The target was a GLPGLI family protein from Cyclobacterium.

Target sequence: MKAIVLTLLTTVIGTVAWAQGIQGEITSHPKKAMDMVLMPFGLDHSIIAGQVDKKGVFSIELGGKDTQKVPQDVKSMFMSDLFFNFHFRCGNGDDFGEYRDVPAARIDYVRLLQKGQWAGTVFMVSDENLIPWLEDEAYQPAVKGTFWEVLYLEDELTVSASCTSSKFVDADTNVDVTYAYELALKPGFNWVEYQIEEVYQTEDDQMAAFPSKVKITNLSDPSKIKWIGKYY

Starting minibinder sequence: GFIYELFKGLPNPSKLEKHAIEKSQQLFEYIEARFPEDLVENVRDSAERKRKVEGVSPSEMHQDLEKMMLKAALEDDLRKRQ

In silico complex, binder last:
């Protein structure tokens, strides 16, 4: 163990920093090898981003993916203004200013395919209790924690914005929700980290508890990601 | 188009709102052309409910349609395995 770690630190530090993606293990693996796939451009132009082996050990890398082969008319159909491509959005996008019009595409989950057939979905979460909410935000309560998505764009861009909007809970109650964005985005695919810092607890059944304070940043520590597979 | 009709009552849509409606319409047409009619009808019904009952904005509609497309694609794929 110690010798392996030292070897990686002394021999690979330079190469790992420049060449490596994320490796790990998906929980509840299906004992089948699968492709890890991003679908930013509809159903016919999938991007293979990684592999999972029969033991659930995976490697995924967002860099170096060739999207230039995707026809421009296809990209244009599925790419939209950056503002629409965040999981959380405030108001009309006024706080985004010139960022608003930058074309982007959002990928909420990594898909698992076996020989081109849908095989599962990978949730990237800090806490598995986020998954019921992610699957049904209107009816399942949010919890504090972190989840990750992928964002595609073709330009380099820094987003530094914060917004507060009012969310209706019932006739006499509005709750301020605050989203803070601090992102350094590169051409291609970017990990986006959504940290739910506060959740408004609802007592009146009109809606499930929802995130009221969220911080949106680059991926800070990939070791915090739980890779949870759900298979078909 | 179906999405344009859902937002016909939106007063004086902003440039941003018009863009979101246009993208939502384009995405719905992609869905309509690709899936069996019963899956398209499920998307149509869900979008109508989102707009008329839940009051979603043009930007929320586009995001919801993307999710509906992926759900329809999974359901279509599972049917073909049987």
């Amino acid at each position: 163990m110690k010798a392996i770690v030292l070897t990686l630190l002394t021999t690979v530090i330079g190469t790992v920093a420049w060449a490596q993606g994320i490796q790990g293990e998906i929980t509840s693996h299906p004992k089948k090898a699968m492709d890890m796939v991003l679908m930013p451009f509809g159903l016919d132009h999938s991007i293979i981003a990684g592999q999972v082996d029969k033991k659930g050990v995976f490697s995924i890398e967002l860099g170096g993916k060739d999207t230039q082969k995707v026809p421009q008319d296809v990209k244009s159909m599925f790419m939209s203004d950056l503002f629409f491509n965040f999981h959380f959005r405030c108001g009309n996008g006024d706080d985004f200013g010139e960022y608003r019009d930058v074309p982007a595409a959002r990928i909420d989950y990594v898909r698992l395919l076996q020989k081109g057939q849908w095989a599962g979905t990978v949730f990237m979460v800090s806490d598995e209790n986020l998954i019921p909410w992610l699957e049904d935000e209107a009816y399942q309560p949010a919890v504090k924690g972190t989840f990750w998505e992928v964002l595609y764009l073709e330009d380099e861009l820094t987003v530094s914005a914060s917004c507060t909007s009012s969310k209706f809970v019932d006739a006499d109650t509005n709750v301020d929700v605050t989203y803070a964005y601090e992102l350094a985005l590169k051409p291609g695919f970017n990990w986006v980290e959504y940290q739910i810092e506060e959740v408004y607890q609802t007592e009146d059944d009109q809606m499930a508890a929802f995130p009221s304070k969220v911080k949106i940043t680059n991926l800070s520590d990939p070791s915090k990601i739980k890779w949870i597979g759900k298979y078909y | 188009g179906f999405i344009y009709e859902l937002f016909k009552g939106l007063p004086n849509p902003s440039k941003l709102e018009k863009h979101a409606i246009e993208k939502s319409q384009q995405l719905f047409e992609y869905i309509e052309a690709r899936f069996p009619e019963d899956l398209v009808e499920n998307v149509r019904d869900s979008a109508e409910r989102k707009r008329k009952v839940e009051g979603v904005s043009p930007s929320e509609m586009h995001q919801d349609l993307e999710k509906m497309m992926l759900k329809a694609a999974l359901e279509d794929d599972l049917r073909k395995r049987q």

All structures and effects on binding described here were predicted by computer rather than measured.

## Round 1: S59Q

The binder's S59, in helix 4, rested against the target's F84. Introducing S59Q gave an improvement in predicted binding, and the variant became the running best. Glutamine touched the same ring. Its longer side chain may have covered F84 better, though the contacts alone did not explain the gain.

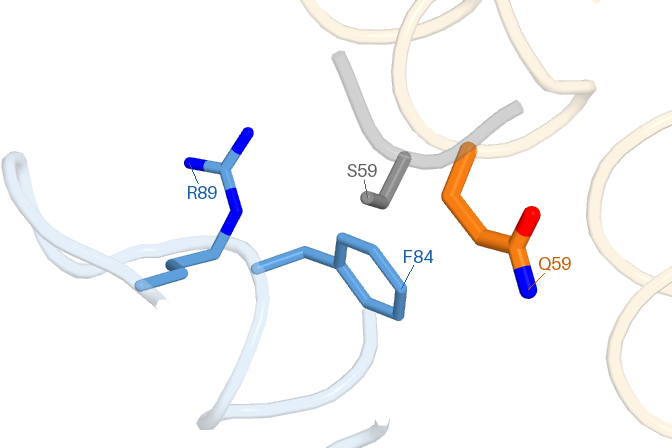
S59Q, with the old side chain in gray, the new one in orange, and target residues F84 and R89 in blue. Dashes in these pictures mark polar contacts in a single prediction; the text follows the consensus of the predictions, so the two can differ.

## Round 2: F7Y/Q63M

The binder's F7, in helix 1, had no stable contact with the target, while Q63 in helix 4 grazed target S80, F84, N85 and R106. With F7Y/Q63M, the binder was predicted to hold the target just as firmly. Y7 stayed out of the interface, and M63 settled against target F84, N85 and R106 to no evident benefit. Neither mutation was kept.

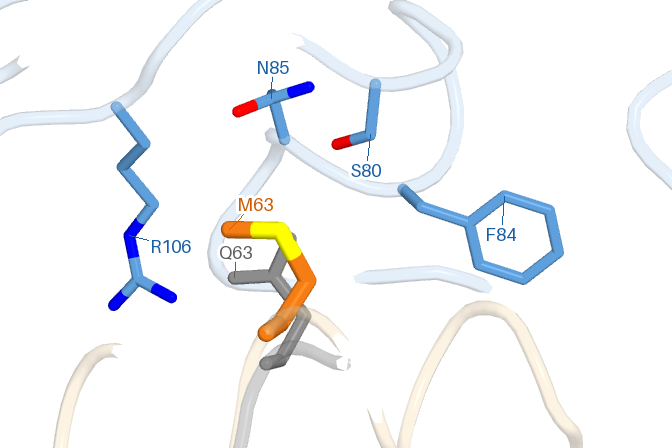
Q63M beside target S80, F84, N85 and R106.

## Round 3: R34V

In binder helix 2, R34 lay against target L43 and formed a salt bridge with target D44. The modelled grip of the R34V variant neither tightened nor loosened, so arginine stayed. Valine only brushed L43 and could not pair with D44, suggesting that the salt bridge contributed little.

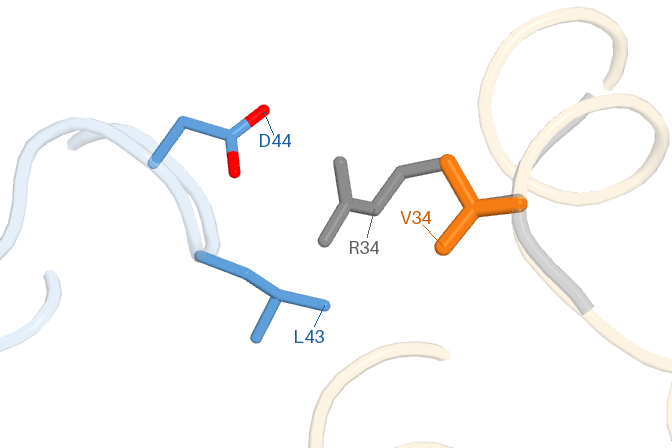
R34V with target L43 and D44.

## Round 4: L16S

L16, in binder helix 2, made only glancing contact with target D81, R100 and D101. Relative to the running best, L16S strengthened the predicted association and was carried forward with S59Q. Serine formed a hydrogen bond to target D81. A small hydroxyl group probably suited these charged loop residues better than a greasy leucine did.

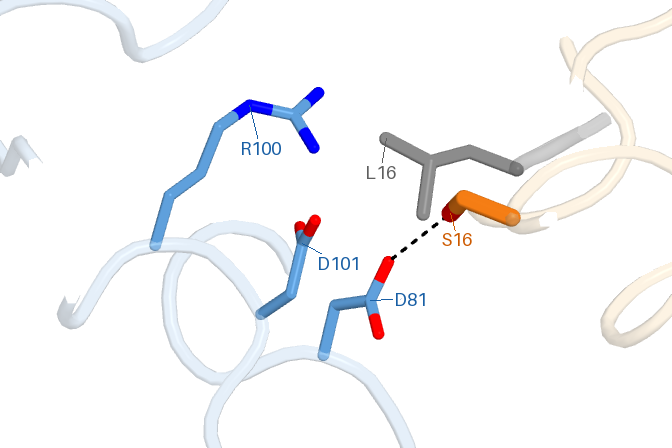
L16S near target D81, R100 and D101.

## Round 5: F35Y/D77M

The binder's loop residue F35 touched target L43, and its D77, in helix 4, touched target W118. Introducing F35Y/D77M produced no shift in predicted binding, and the pair was set aside. Y35 lost steady contact with the target, while the new methionine stayed on W118, joined by binder L70. Losses around L43 may have offset gains around W118, or both may have been unimportant.

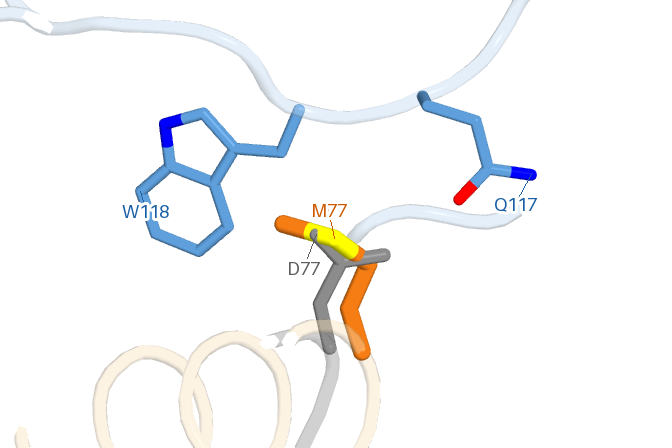
D77M alongside target Q117 and W118.

## Round 6: Y30H

Y30, in binder helix 2, nestled against target L43, M77 and F78 and hydrogen-bonded to D44 and the L43 backbone. With Y30H, the modelled binder held the target no more and no less firmly, and tyrosine was retained. Histidine kept only the contact with target M77, which suggested that the tyrosine's hydrogen bonds were dispensable.

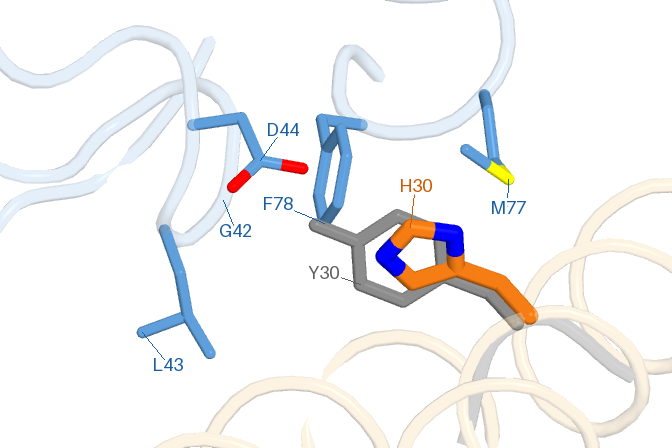
Y30H among target G42, L43, D44, M77 and F78.

## Round 7: M69K

M69, in binder helix 4, sat against target G42, L43 and F78. The predicted grip of the M69K variant loosened sharply, and the mutation was rejected. The binder could no longer be placed reliably on the target, so there were no new contacts to interpret. A likely cause was the cost of burying a charge in a nonpolar patch.

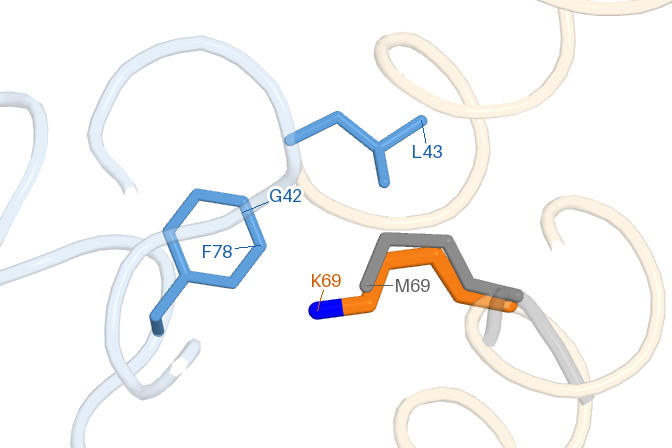
M69K with target G42, L43 and F78.

## Round 8: R81I

Near the end of helix 4, the binder's R81 hydrogen-bonded to the backbone of target W118. Compared with the running best, R81I did not alter the computed association and was not adopted. Isoleucine gave up that bond and leaned on target Q117 instead. A hydrogen bond so close to the chain's end may have been worth little.

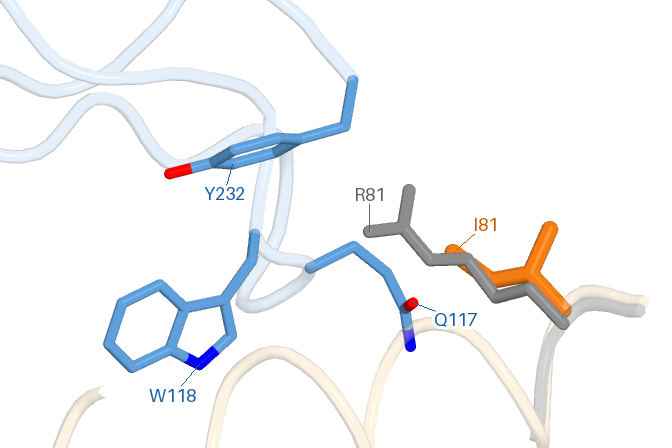
R81I near target Q117, W118 and Y232.

## Round 9: Y30I

This round returned to binder Y30, which spanned target L43, D44, M77 and F78. Introducing Y30I brought a large decline in predicted binding, so tyrosine again stayed. Isoleucine scarcely reached target M77. Since histidine had been tolerated without the hydrogen bonds, the position probably favored a flat aromatic ring over a side chain branched close to the backbone.

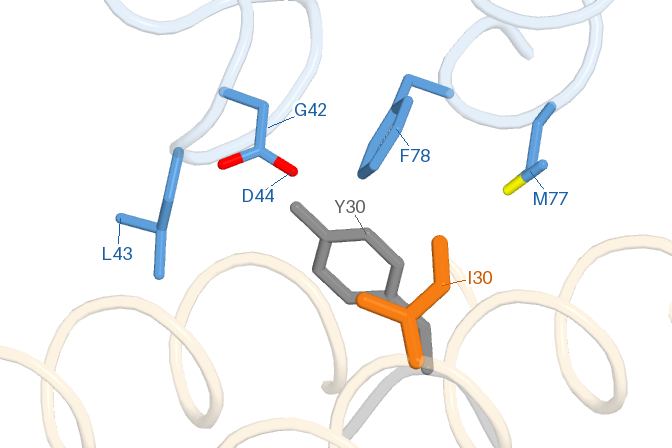
Y30I among target G42, L43, D44, M77 and F78.

## Round 10: P11K/A73K

P11, in a binder loop, made no lasting contact with the target, and A73 in helix 4 touched target L43. With P11K/A73K, the binder was expected to hold on just as firmly, and neither change was kept. K11 found no partner, while K73 lay along target L43 and W118. Unlike position 69, this site may have let the lysine's charged tip reach water.

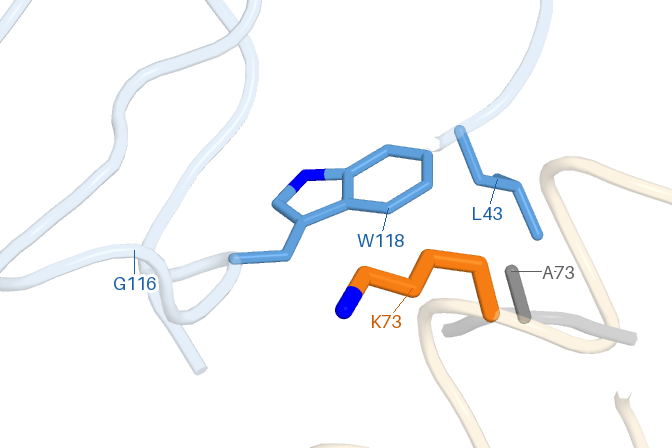
A73K beside target L43, G116 and W118.

## Round 11: H62M/A73S

In binder helix 4, H62 touched target F78 and hydrogen-bonded to the backbone of target M77, while A73 met target L43. The computed grip of the H62M/A73S variant was neither tighter nor looser, leaving the running best unchanged. M62 lost the hydrogen bond but contacted target F78 and S80. S73 touched target L43 and W118 and hydrogen-bonded to the latter, possibly making up the loss.

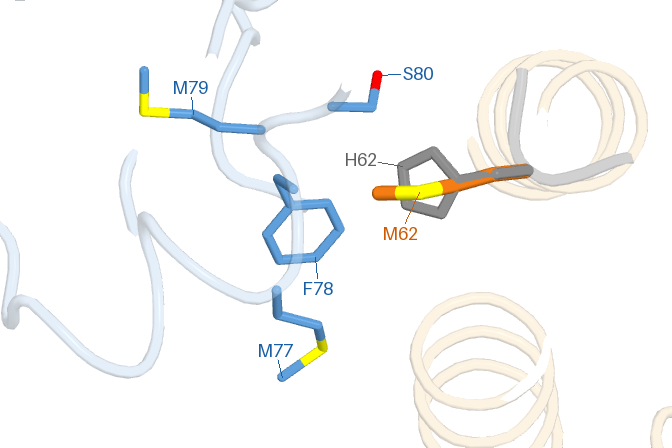
H62M with target M77, F78, M79 and S80.

## Round 12: L74K

L74, in binder helix 4, rested on target W118 and Y232. Relative to the running best, L74K left the predicted association unaltered and was dropped. Lysine reached both aromatic residues, presumably because the hydrocarbon part of its side chain could stand in for leucine.

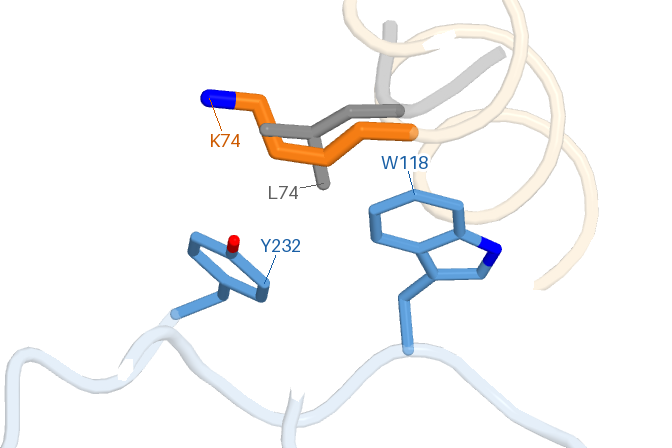
L74K next to target W118 and Y232.

## Round 13: H62Y

Binder H62, the partner of target F78 and the M77 backbone, was now changed on its own. Introducing H62Y yielded no shift in modelled binding, and histidine remained. Tyrosine preserved both interactions and added target S80. Nearby, binder K23 gained contacts while Q63 and E66 lost some, so the rearrangement may have been an even trade.

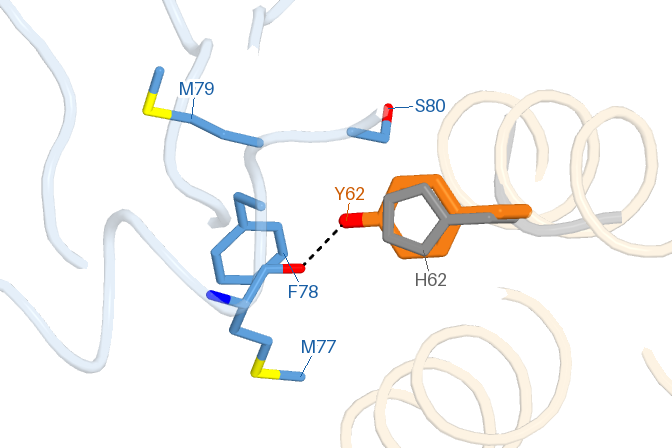
H62Y beside target M77, F78, M79 and S80.

## Round 14: H19R/E66K

H19, in binder helix 2, had no steady partner on the target, and E66 in helix 4 lay against target F78. With H19R/E66K, the binder was predicted to hold the target more firmly, and both mutations joined the running best.

R19 formed salt bridges with target D81 and D101. K66 stayed against F78 and donated a hydrogen bond to its backbone, which a charged glutamate cannot do. Binder Q63 also gained a hydrogen bond to the backbone of target F84. Either mutation could plausibly have helped, but neither was tested alone.

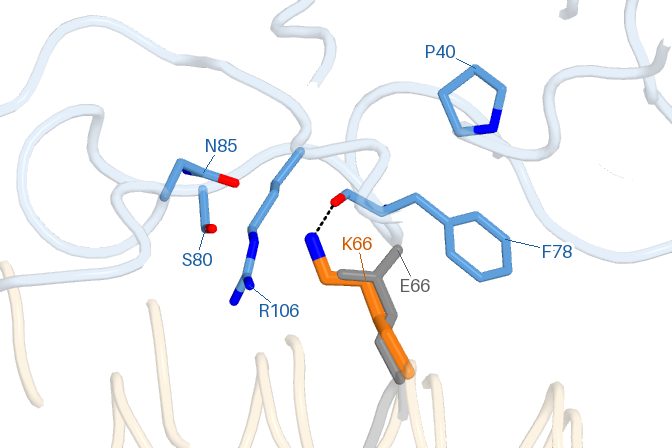
E66K amid target P40, F78, S80, N85 and R106.

## Round 15: K23I

K23, in binder helix 2, hydrogen-bonded to the target backbone at S76 and M79. The predicted grip of the K23I variant neither tightened nor loosened, and lysine was kept. Isoleucine fitted against target M77 and S80, while binder R19 lost its salt bridge to target D101. The new packing may have balanced the lost polar interactions.

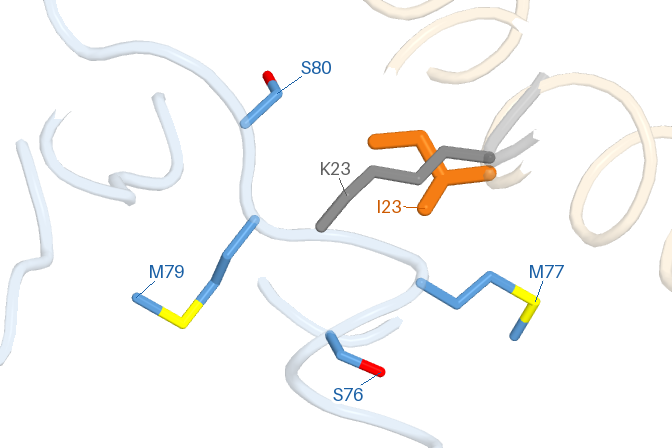
K23I with target S76, M77, M79 and S80.

## Round 16: L74V

Binder L74, still against target W118 and Y232, was shortened to valine. Set against the running best, L74V did not change the modelled association and was not taken forward. Valine maintained both contacts. Together with the lysine result, this suggested a position with loose requirements for size and charge.

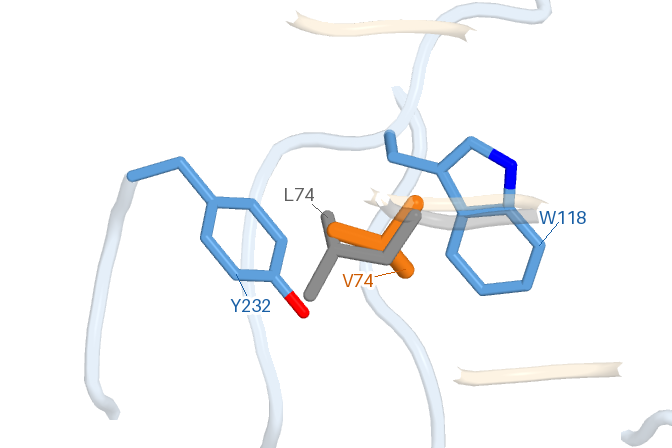
L74V alongside target W118 and Y232.

## Round 17: L78Q

The binder's L78, in helix 4, leaned on target Y232. Introducing L78Q made no difference to predicted binding, so leucine stayed. Glutamine only skimmed Y232, implying that this contact carried little weight.

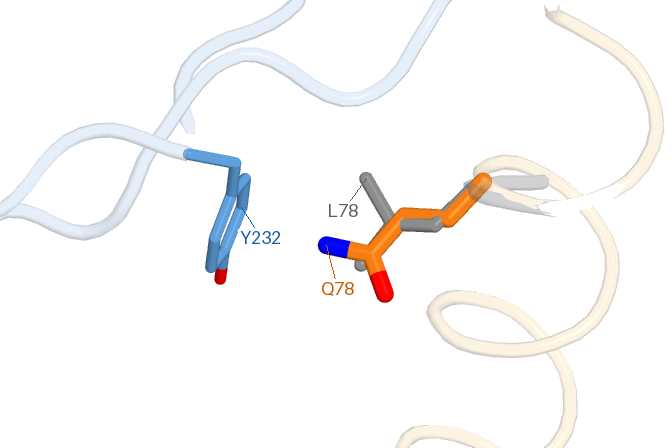
L78Q near target Y232.

## The resulting design

The best design overall was L16S/H19R/S59Q/E66K. It ranked far above the start in predicted binding, and its interface was modelled with confidence.

Final sequence: GFIYELFKGLPNPSKSEKRAIEKSQQLFEYIEARFPEDLVENVRDSAERKRKVEGVSPQEMHQDLKKMMLKAALEDDLRKRQ

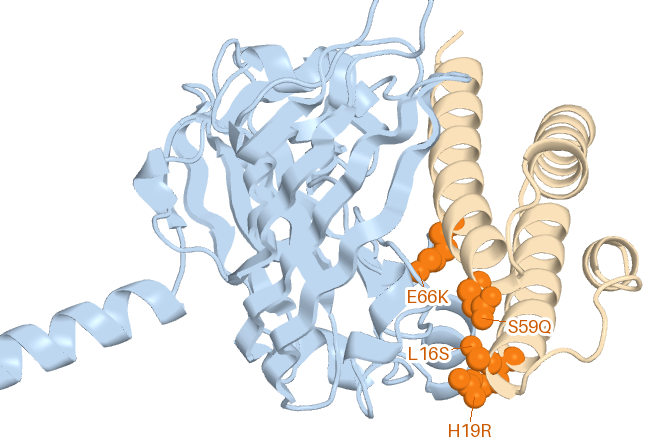
The whole final complex, with the target in pale blue, the binder in pale orange, and side chains that differ from the start as orange spheres.

## What this target wants from a binder

The predictions favored a binder whose helices 2 and 4 covered the nonpolar target patch around L43, M77 and F78. Binder positions 30 and 69 appeared to carry this core, with an aromatic ring (tyrosine or histidine) at 30 and a nonpolar methionine at 69. The changes to avoid were isoleucine at 30 and lysine at 69.

Around that core, the predictions favored polar side chains matched to their neighbors: serine at binder position 16 for target D81, and glutamine at 59 against target F84. Arginine at 19 and lysine at 66 were favored as a pair, reaching the target's acidic D81 and D101 and its F78 backbone, respectively.

Binder positions 23, 34, 62 and 63 accepted the alternatives tried, as did positions 73, 74, 77, 78 and 81 facing target W118 and Y232. Extra contacts at these tolerant sites were not enough to improve predicted binding.